# Mutational analysis of a minibinder against Globin-3

The target was Globin-3 from Paramphistomum epiclitum.

Target sequence: TLTKHEQDILLKELGPHVDTPAHIVETGLGAYHALFTAHPQYIIHFSRLEGHTIENVMQSEGIKHYARTLTEAIVHMLKEISNDAEVKKIAAQYGKDHTSRKVTKDEFMSGEPIFTKYFQNLVKDAEGKAAVEKFLKHVFPMMAAEI

Starting binder sequence: SLREAALAHLRRKLRELQLGLERPPYFAADSEAGDRYHREMEELEREMEEYREALRRELSPEEFAEFEAEVREHWRLFYTSPSPEEFFRALDAQ

Predicted starting complex, target first:
Amino acid sequence: TLTKHEQDILLKELGPHVDTPAHIVETGLGAYHALFTAHPQYIIHFSRLEGHTIENVMQSEGIKHYARTLTEAIVHMLKEISNDAEVKKIAAQYGKDHTSRKVTKDEFMSGEPIFTKYFQNLVKDAEGKAAVEKFLKHVFPMMAAEI
Amino acid sequence: SLREAALAHLRRKLRELQLGLERPPYFAADSEAGDRYHREMEELEREMEEYREALRRELSPEEFAEFEAEVREHWRLFYTSPSPEEFFRALDAQ
């Protein structure tokens, strides 16, 4: 798992992107925009996005809900990253939410490199970018295990 | 003052929200607990916007900017404090 130093770097560098409810949503919207740009067919897995297409999904109220919950889950797991038991509980709950969306484990895992790239672009430090990848590669399998 | 009332309200509501986070699956995308948590957060955002509208009329631009910075710091502590205990301690120091 991440060292305390790596955790501190990420909390500091991601801070401006998660320091208001609006920024939490905006950050998640960017992540989902990247995901749906790469995999527009995944929109069907999100019940609150029913009827939307890649051309209009990012303006929907439904995507704001998913954007908020994604960013909050990521930040919550990062805050607890030194406590593997707690991170695993958070990750497992987030992953369990995806079984009702009929997403496969492989489809879920395909999002990891997309989100890694997106969050790496939010941090400037090479050490921070490496920590982003380390963090997401650590938690994504934990989430996928419950799918 | 209205400024003090706004910040006190924000602190009170953030404590309530943090306590809600101690019960999974309140942060899960498709849960009743998560929906309630986010409805409470949306209500807080509306209340804070009402305070902002009033404070824009009462405060100088510089004083308003300072208020906004304090509000952002409260949210930063909420989202990024390493533990609930550190969050509550930091919030008590505000």

All structures and binding effects described here were computed, and none was measured experimentally.

## The loop after helix 1 and the contact sites of helices 2 and 3

In step 1, F27Y+R36E was predicted to strengthen the association relative to the starting design. In the binder's loop, F27 had packed against target H76, whereas the more polar Y27 only grazed target Y94. Position 36, in helix 2, had no stable contact with either charge. Binder Y79 gained packing against target T20, and binder T80 lost target L11. These contacts did not readily explain the gain or single out either mutation. The pair was kept, making this variant the reference, the best design so far.

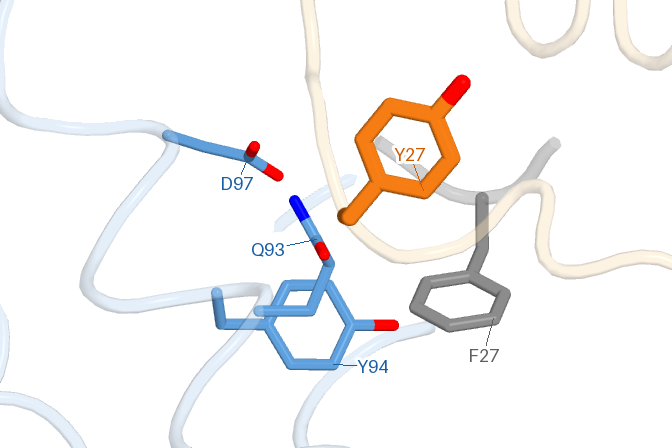
F27Y near target Q93, Y94 and D97, with the earlier binder superposed on the new pose, the old side chain gray, the new one orange and target residues blue. Dashes in these pictures mark polar contacts in a single prediction; the text counts only contacts that most of the models share.

In step 2, the model indicated that H38Q+P82R left the interface about as strong as before. Binder H38, in helix 2, had packed against target R68 and E72 and hydrogen-bonded to the latter; Q38 instead bonded to target H65 and R68. In the loop after helix 3, R82 formed a salt bridge with target D8 and rested on L11, but lay near the target's positive K4. Losses elsewhere, including the bridge from binder E42 to target R68, may have offset the gains. Neither mutation was kept.

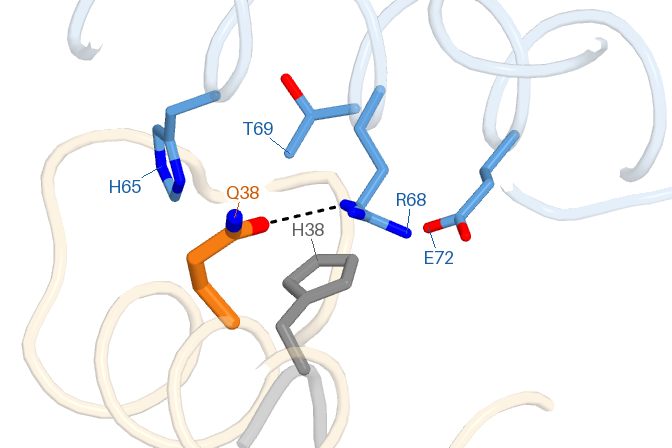
H38Q with target H65, R68, T69 and E72.

Step 3 examined P82R alone, and the predicted result was parity with the reference. Proline had only brushed target L11 and K79. Arginine again sat near target D8 and K4, where attraction and repulsion may have cancelled, and binder Y79 lost its packing against target T20 and P21. Proline was retained.

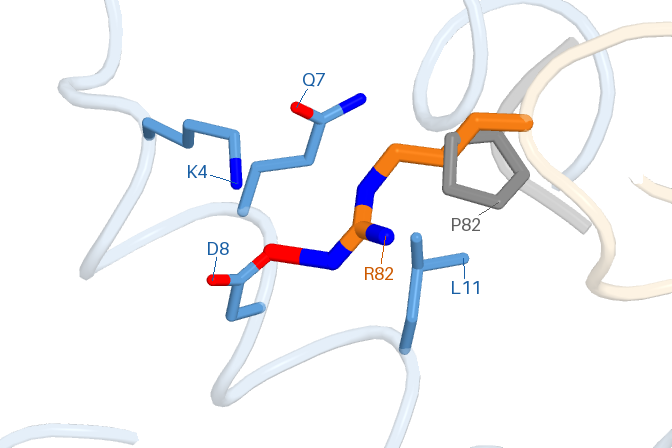
P82R with target K4, Q7, D8 and L11.

Relative to the reference, P25G+Y27F in step 4 did not appreciably alter the predicted association. Binder P25 had lacked a stable contact, and G25 merely skimmed target Q93 and D97. The restored F27 settled against target A73, H76, I90 and Y94, a largely nonpolar surface suited to a phenyl ring. However, binder H38 lost target E72, and glycine may have made the loop costlier to order. The pair was dropped.

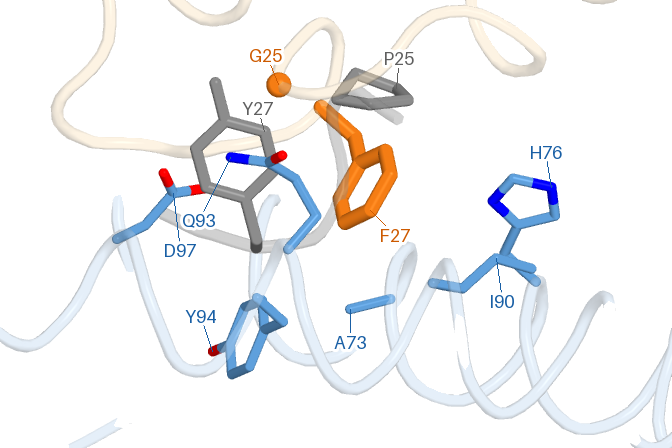
P25G+Y27F with target A73, H76, I90, Q93, Y94 and D97, the earlier binder superposed on the new pose.

For Y27F+H38K in step 5, the model left interface strength essentially unchanged. The pose shifted, and F27 now lay against target Q93 and D97. K38 packed against target H65 in place of R68 and E72, forming no salt bridge with E72 despite its complementary charge. Binder R23 gained a bridge to target E86 while binder E42 lost its bridge to target R68, plausibly an even trade. The reference stood.

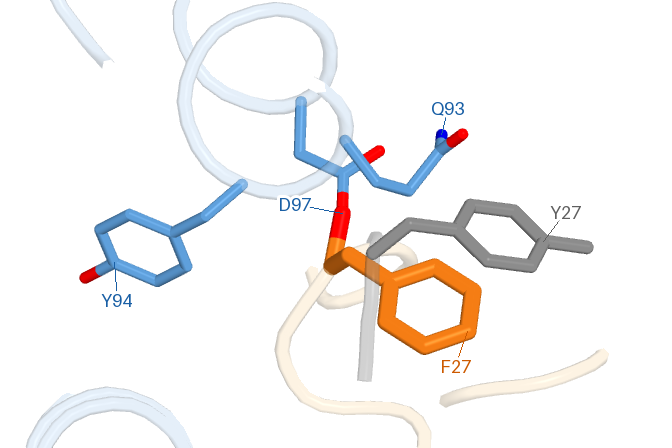
Y27F with target Q93, Y94 and D97.

Step 6 examined H38F+Y79W, and the computed result was a probable loss. F38 packed against target H65, R68 and T69, but could not supply histidine's hydrogen bond to target E72. In helix 3, Y79 had covered target T20, P21 and I24; the larger W79 kept I24 but otherwise moved to target V18, E72 and V75. Either the missing polar group or the displaced ring could have been responsible. Neither mutation was carried forward.

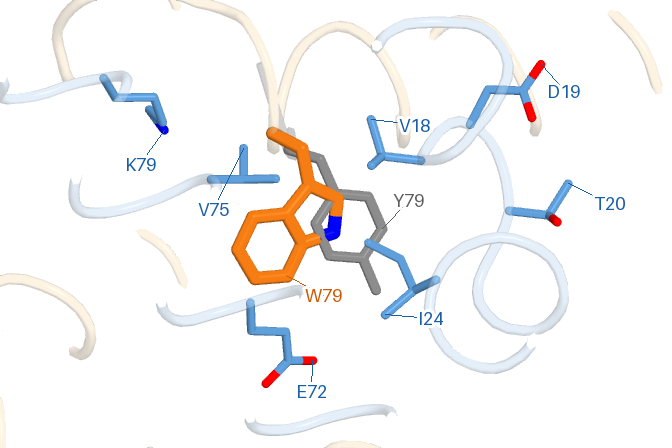
Y79W with target V18, D19, T20, I24, E72, V75 and K79.

In step 7, H38Q alone made no clear difference to the predicted association. Glutamine exchanged histidine's contacts with target R68 and E72 for packing and a hydrogen bond to target H65. Binder A29 and D30 gained hydrogen bonds to target R48 and Y66, respectively, but the binder's E42 salt bridge was lost again. Contacts appeared to have been merely redistributed, and the reference remained.

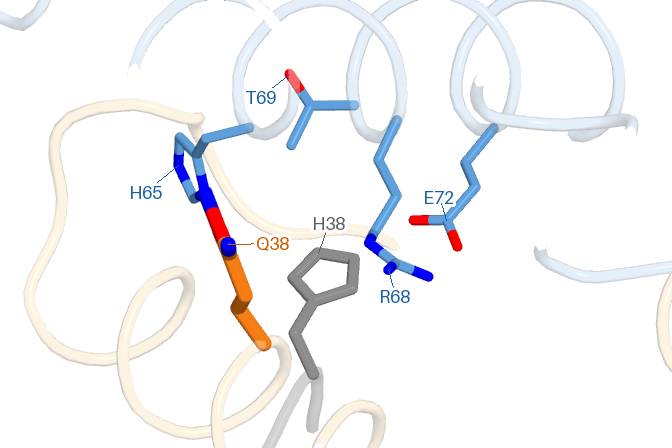
H38Q with target H65, R68, T69 and E72.

According to the model, Y27P+H38Q in step 8 slightly strengthened the interface. P27 gave up tyrosine's marginal contact with target Y94, while Q38 hydrogen-bonded to target H65 and R68. Nearby, binder Y26, A29 and D30 gained contacts with target E72, R48 and S47, respectively. Because H38Q alone had been neutral, proline probably supplied the margin in this background, perhaps by restricting the loop's backbone. Both mutations entered the reference.

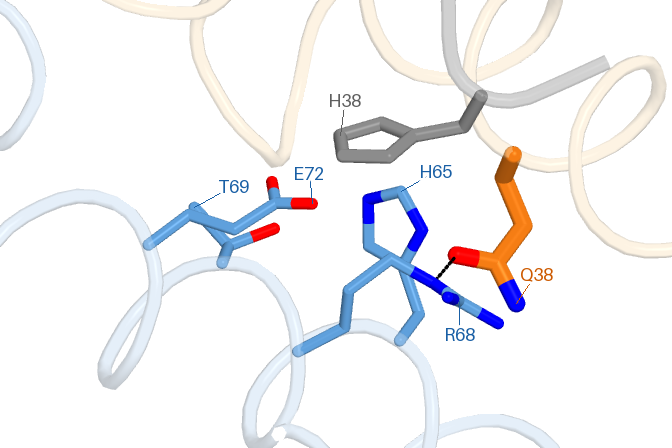
H38Q beside target H65, R68, T69 and E72.

## The end of helix 3

Step 9 examined Y79E+S81E, and the predicted result was a loss relative to the reference. Y79 had packed against target I24 and E72. Glutamate retained I24 but placed a negative charge beside the acidic E72, a likely source of repulsion. The backbone hydrogen bonds from binder positions 79 and 81 to target K79 disappeared, E81 in the adjoining loop found no lasting partner, and the pose shifted. The individual effects were not separated, and both mutations were discarded.

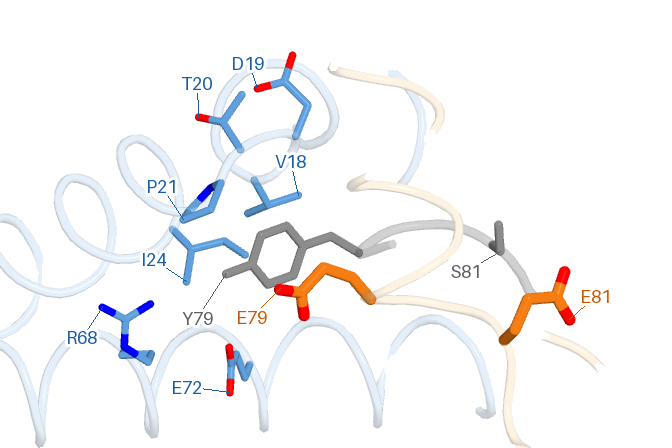
Y79E+S81E with target V18, D19, T20, P21, I24, R68 and E72.

Relative to the reference, T80L in step 10 greatly strengthened the predicted association. Threonine had made only glancing contact with target V18 and K79, whereas leucine packed against target G15. A glycine in a helix leaves a shallow opening, which the longer, nonpolar side chain may have filled. Binder Q38 also gained packing against target R68. L80 was carried forward.

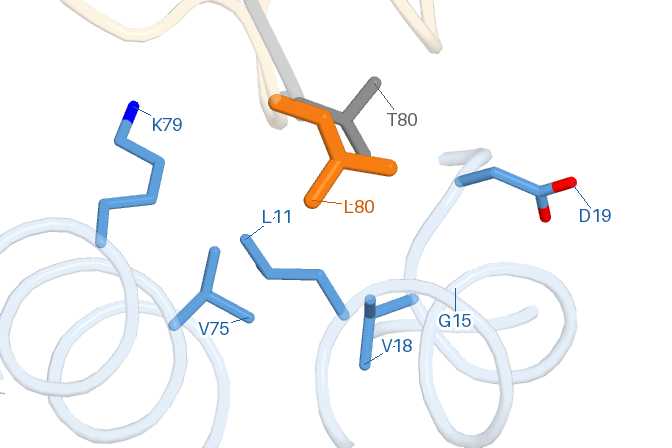
T80L with target L11, G15, V18, D19, V75 and K79.

## The interface rim and the scaffold behind it

In step 11, the model indicated that L21R left binding about level. Neither side chain at this helix 1 position engaged the target consistently. Small changes elsewhere ran both ways: binder P24 gained target H76, while binder Y26 lost target E72 and Y94. Leucine stayed.

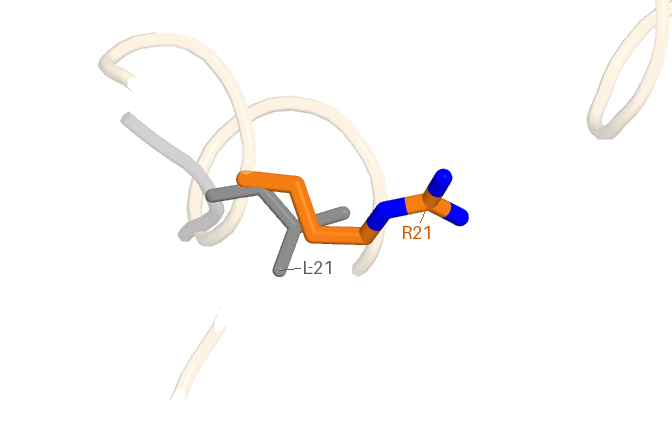
L21R, with no target residue near enough to be drawn.

Step 12 examined L14I, and the computed result was a slight gain. This helix 1 position had no stable target contact before or after, and the only new interaction was a hydrogen bond from binder Q38 to target T69. An indirect effect through the binder's own packing was possible but unproven. I14 was kept.

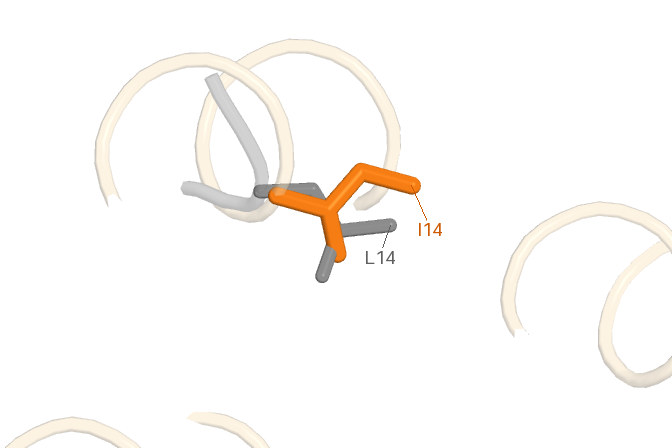
L14I, with no target residue within drawing range.

In step 13, E36R+Y51F slightly strengthened the predicted association. The first mutation restored the starting arginine and the second removed a hydroxyl, both at helix 2 positions without persistent target contact. Binder Q38 lost its bond to target T69, so the contacts did not account for the gain. Both mutations joined the reference.

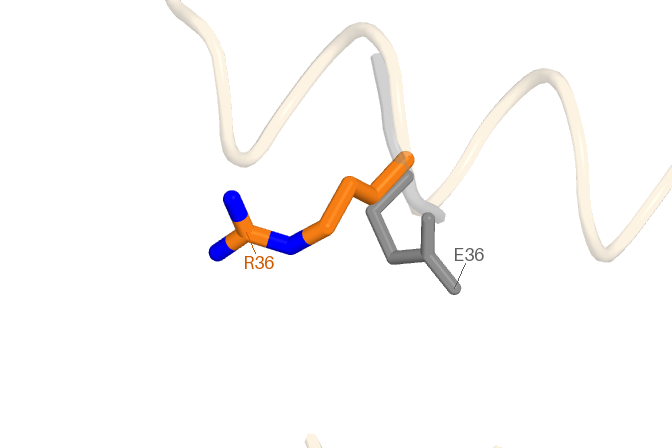
E36R, with no target residue close enough to show.

For P82R in step 14, the model again left interface strength about the same. Where proline had brushed target K79 and E80, arginine engaged target Q7, D8 and L11. It remained close to target K4, however, and binder M41 and R72 lost their packing against target P21 and T20, respectively. These costs may have balanced the new contacts, and the mutation was not kept.

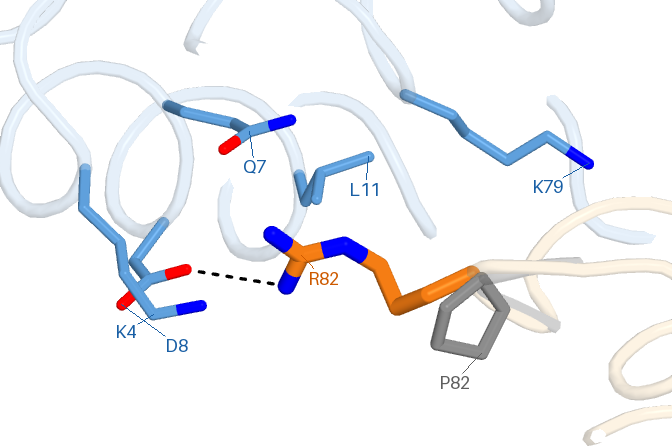
P82R with target K4, Q7, D8, L11 and K79.

Step 15 examined S60G, and the predicted result was a loss. Neither residue at this loop position made regular contact with the target. Binder R23 gained target H76 and E80, but binder P25 lost target Q93 and Y94, and binder E45 lost its salt bridge to target R68. Glycine may have loosened the link between helices 2 and 3. Serine was retained.

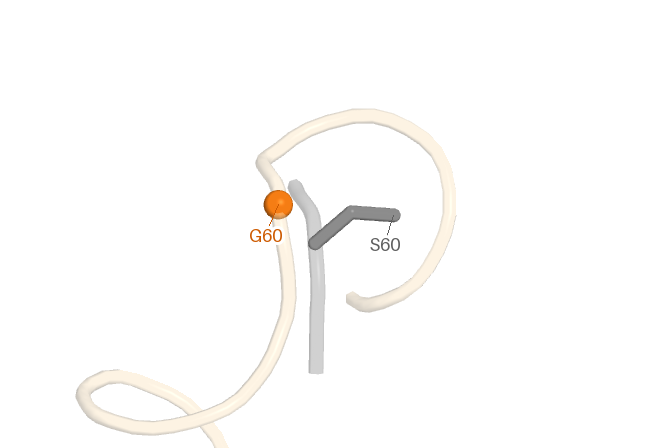
S60G, with no target residue near enough to appear.

## The resulting interface

The best design was the reference established in step 13, which was predicted to bind far better than the start and had a confidently modelled interface. It differed from the start by L14I+F27P+H38Q+Y51F+T80L.

Final binder sequence: SLREAALAHLRRKIRELQLGLERPPYPAADSEAGDRYQREMEELEREMEEFREALRRELSPEEFAEFEAEVREHWRLFYLSPSPEEFFRALDAQ

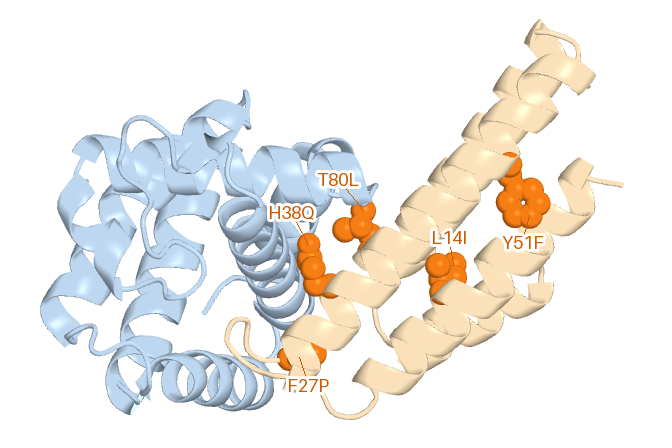
The final complex, with the target pale blue, the binder pale orange and side chains that differ from the start as orange spheres.

The predictions most clearly favored nonpolar leucine over threonine at binder position 80, near target G15 and V18. Beside it, the aromatic binder residues W75 and Y79 covered target T20 and P21, with Y79 also reaching target I24 and E72. In helix 2, the favored design used polar Y37 and Q38 to hydrogen-bond to target E72 and R68, respectively. Acidic binder residues met the target's arginines: D30 and D35 paired with R48, D30 also with R101, and E45 with R68. Alongside Q38, the predictions slightly preferred proline at binder position 27, leaving the neighboring P24, P25, Y26, A28 and A29 to pack against the target.

The predictions disfavored glycine at binder position 60, paired glutamates at 79 and 81, and probably the combination of F38 and W79. Arginine at 82 added contacts without improving predicted binding, which suggested that a salt bridge to target D8 offered little with target K4 so close.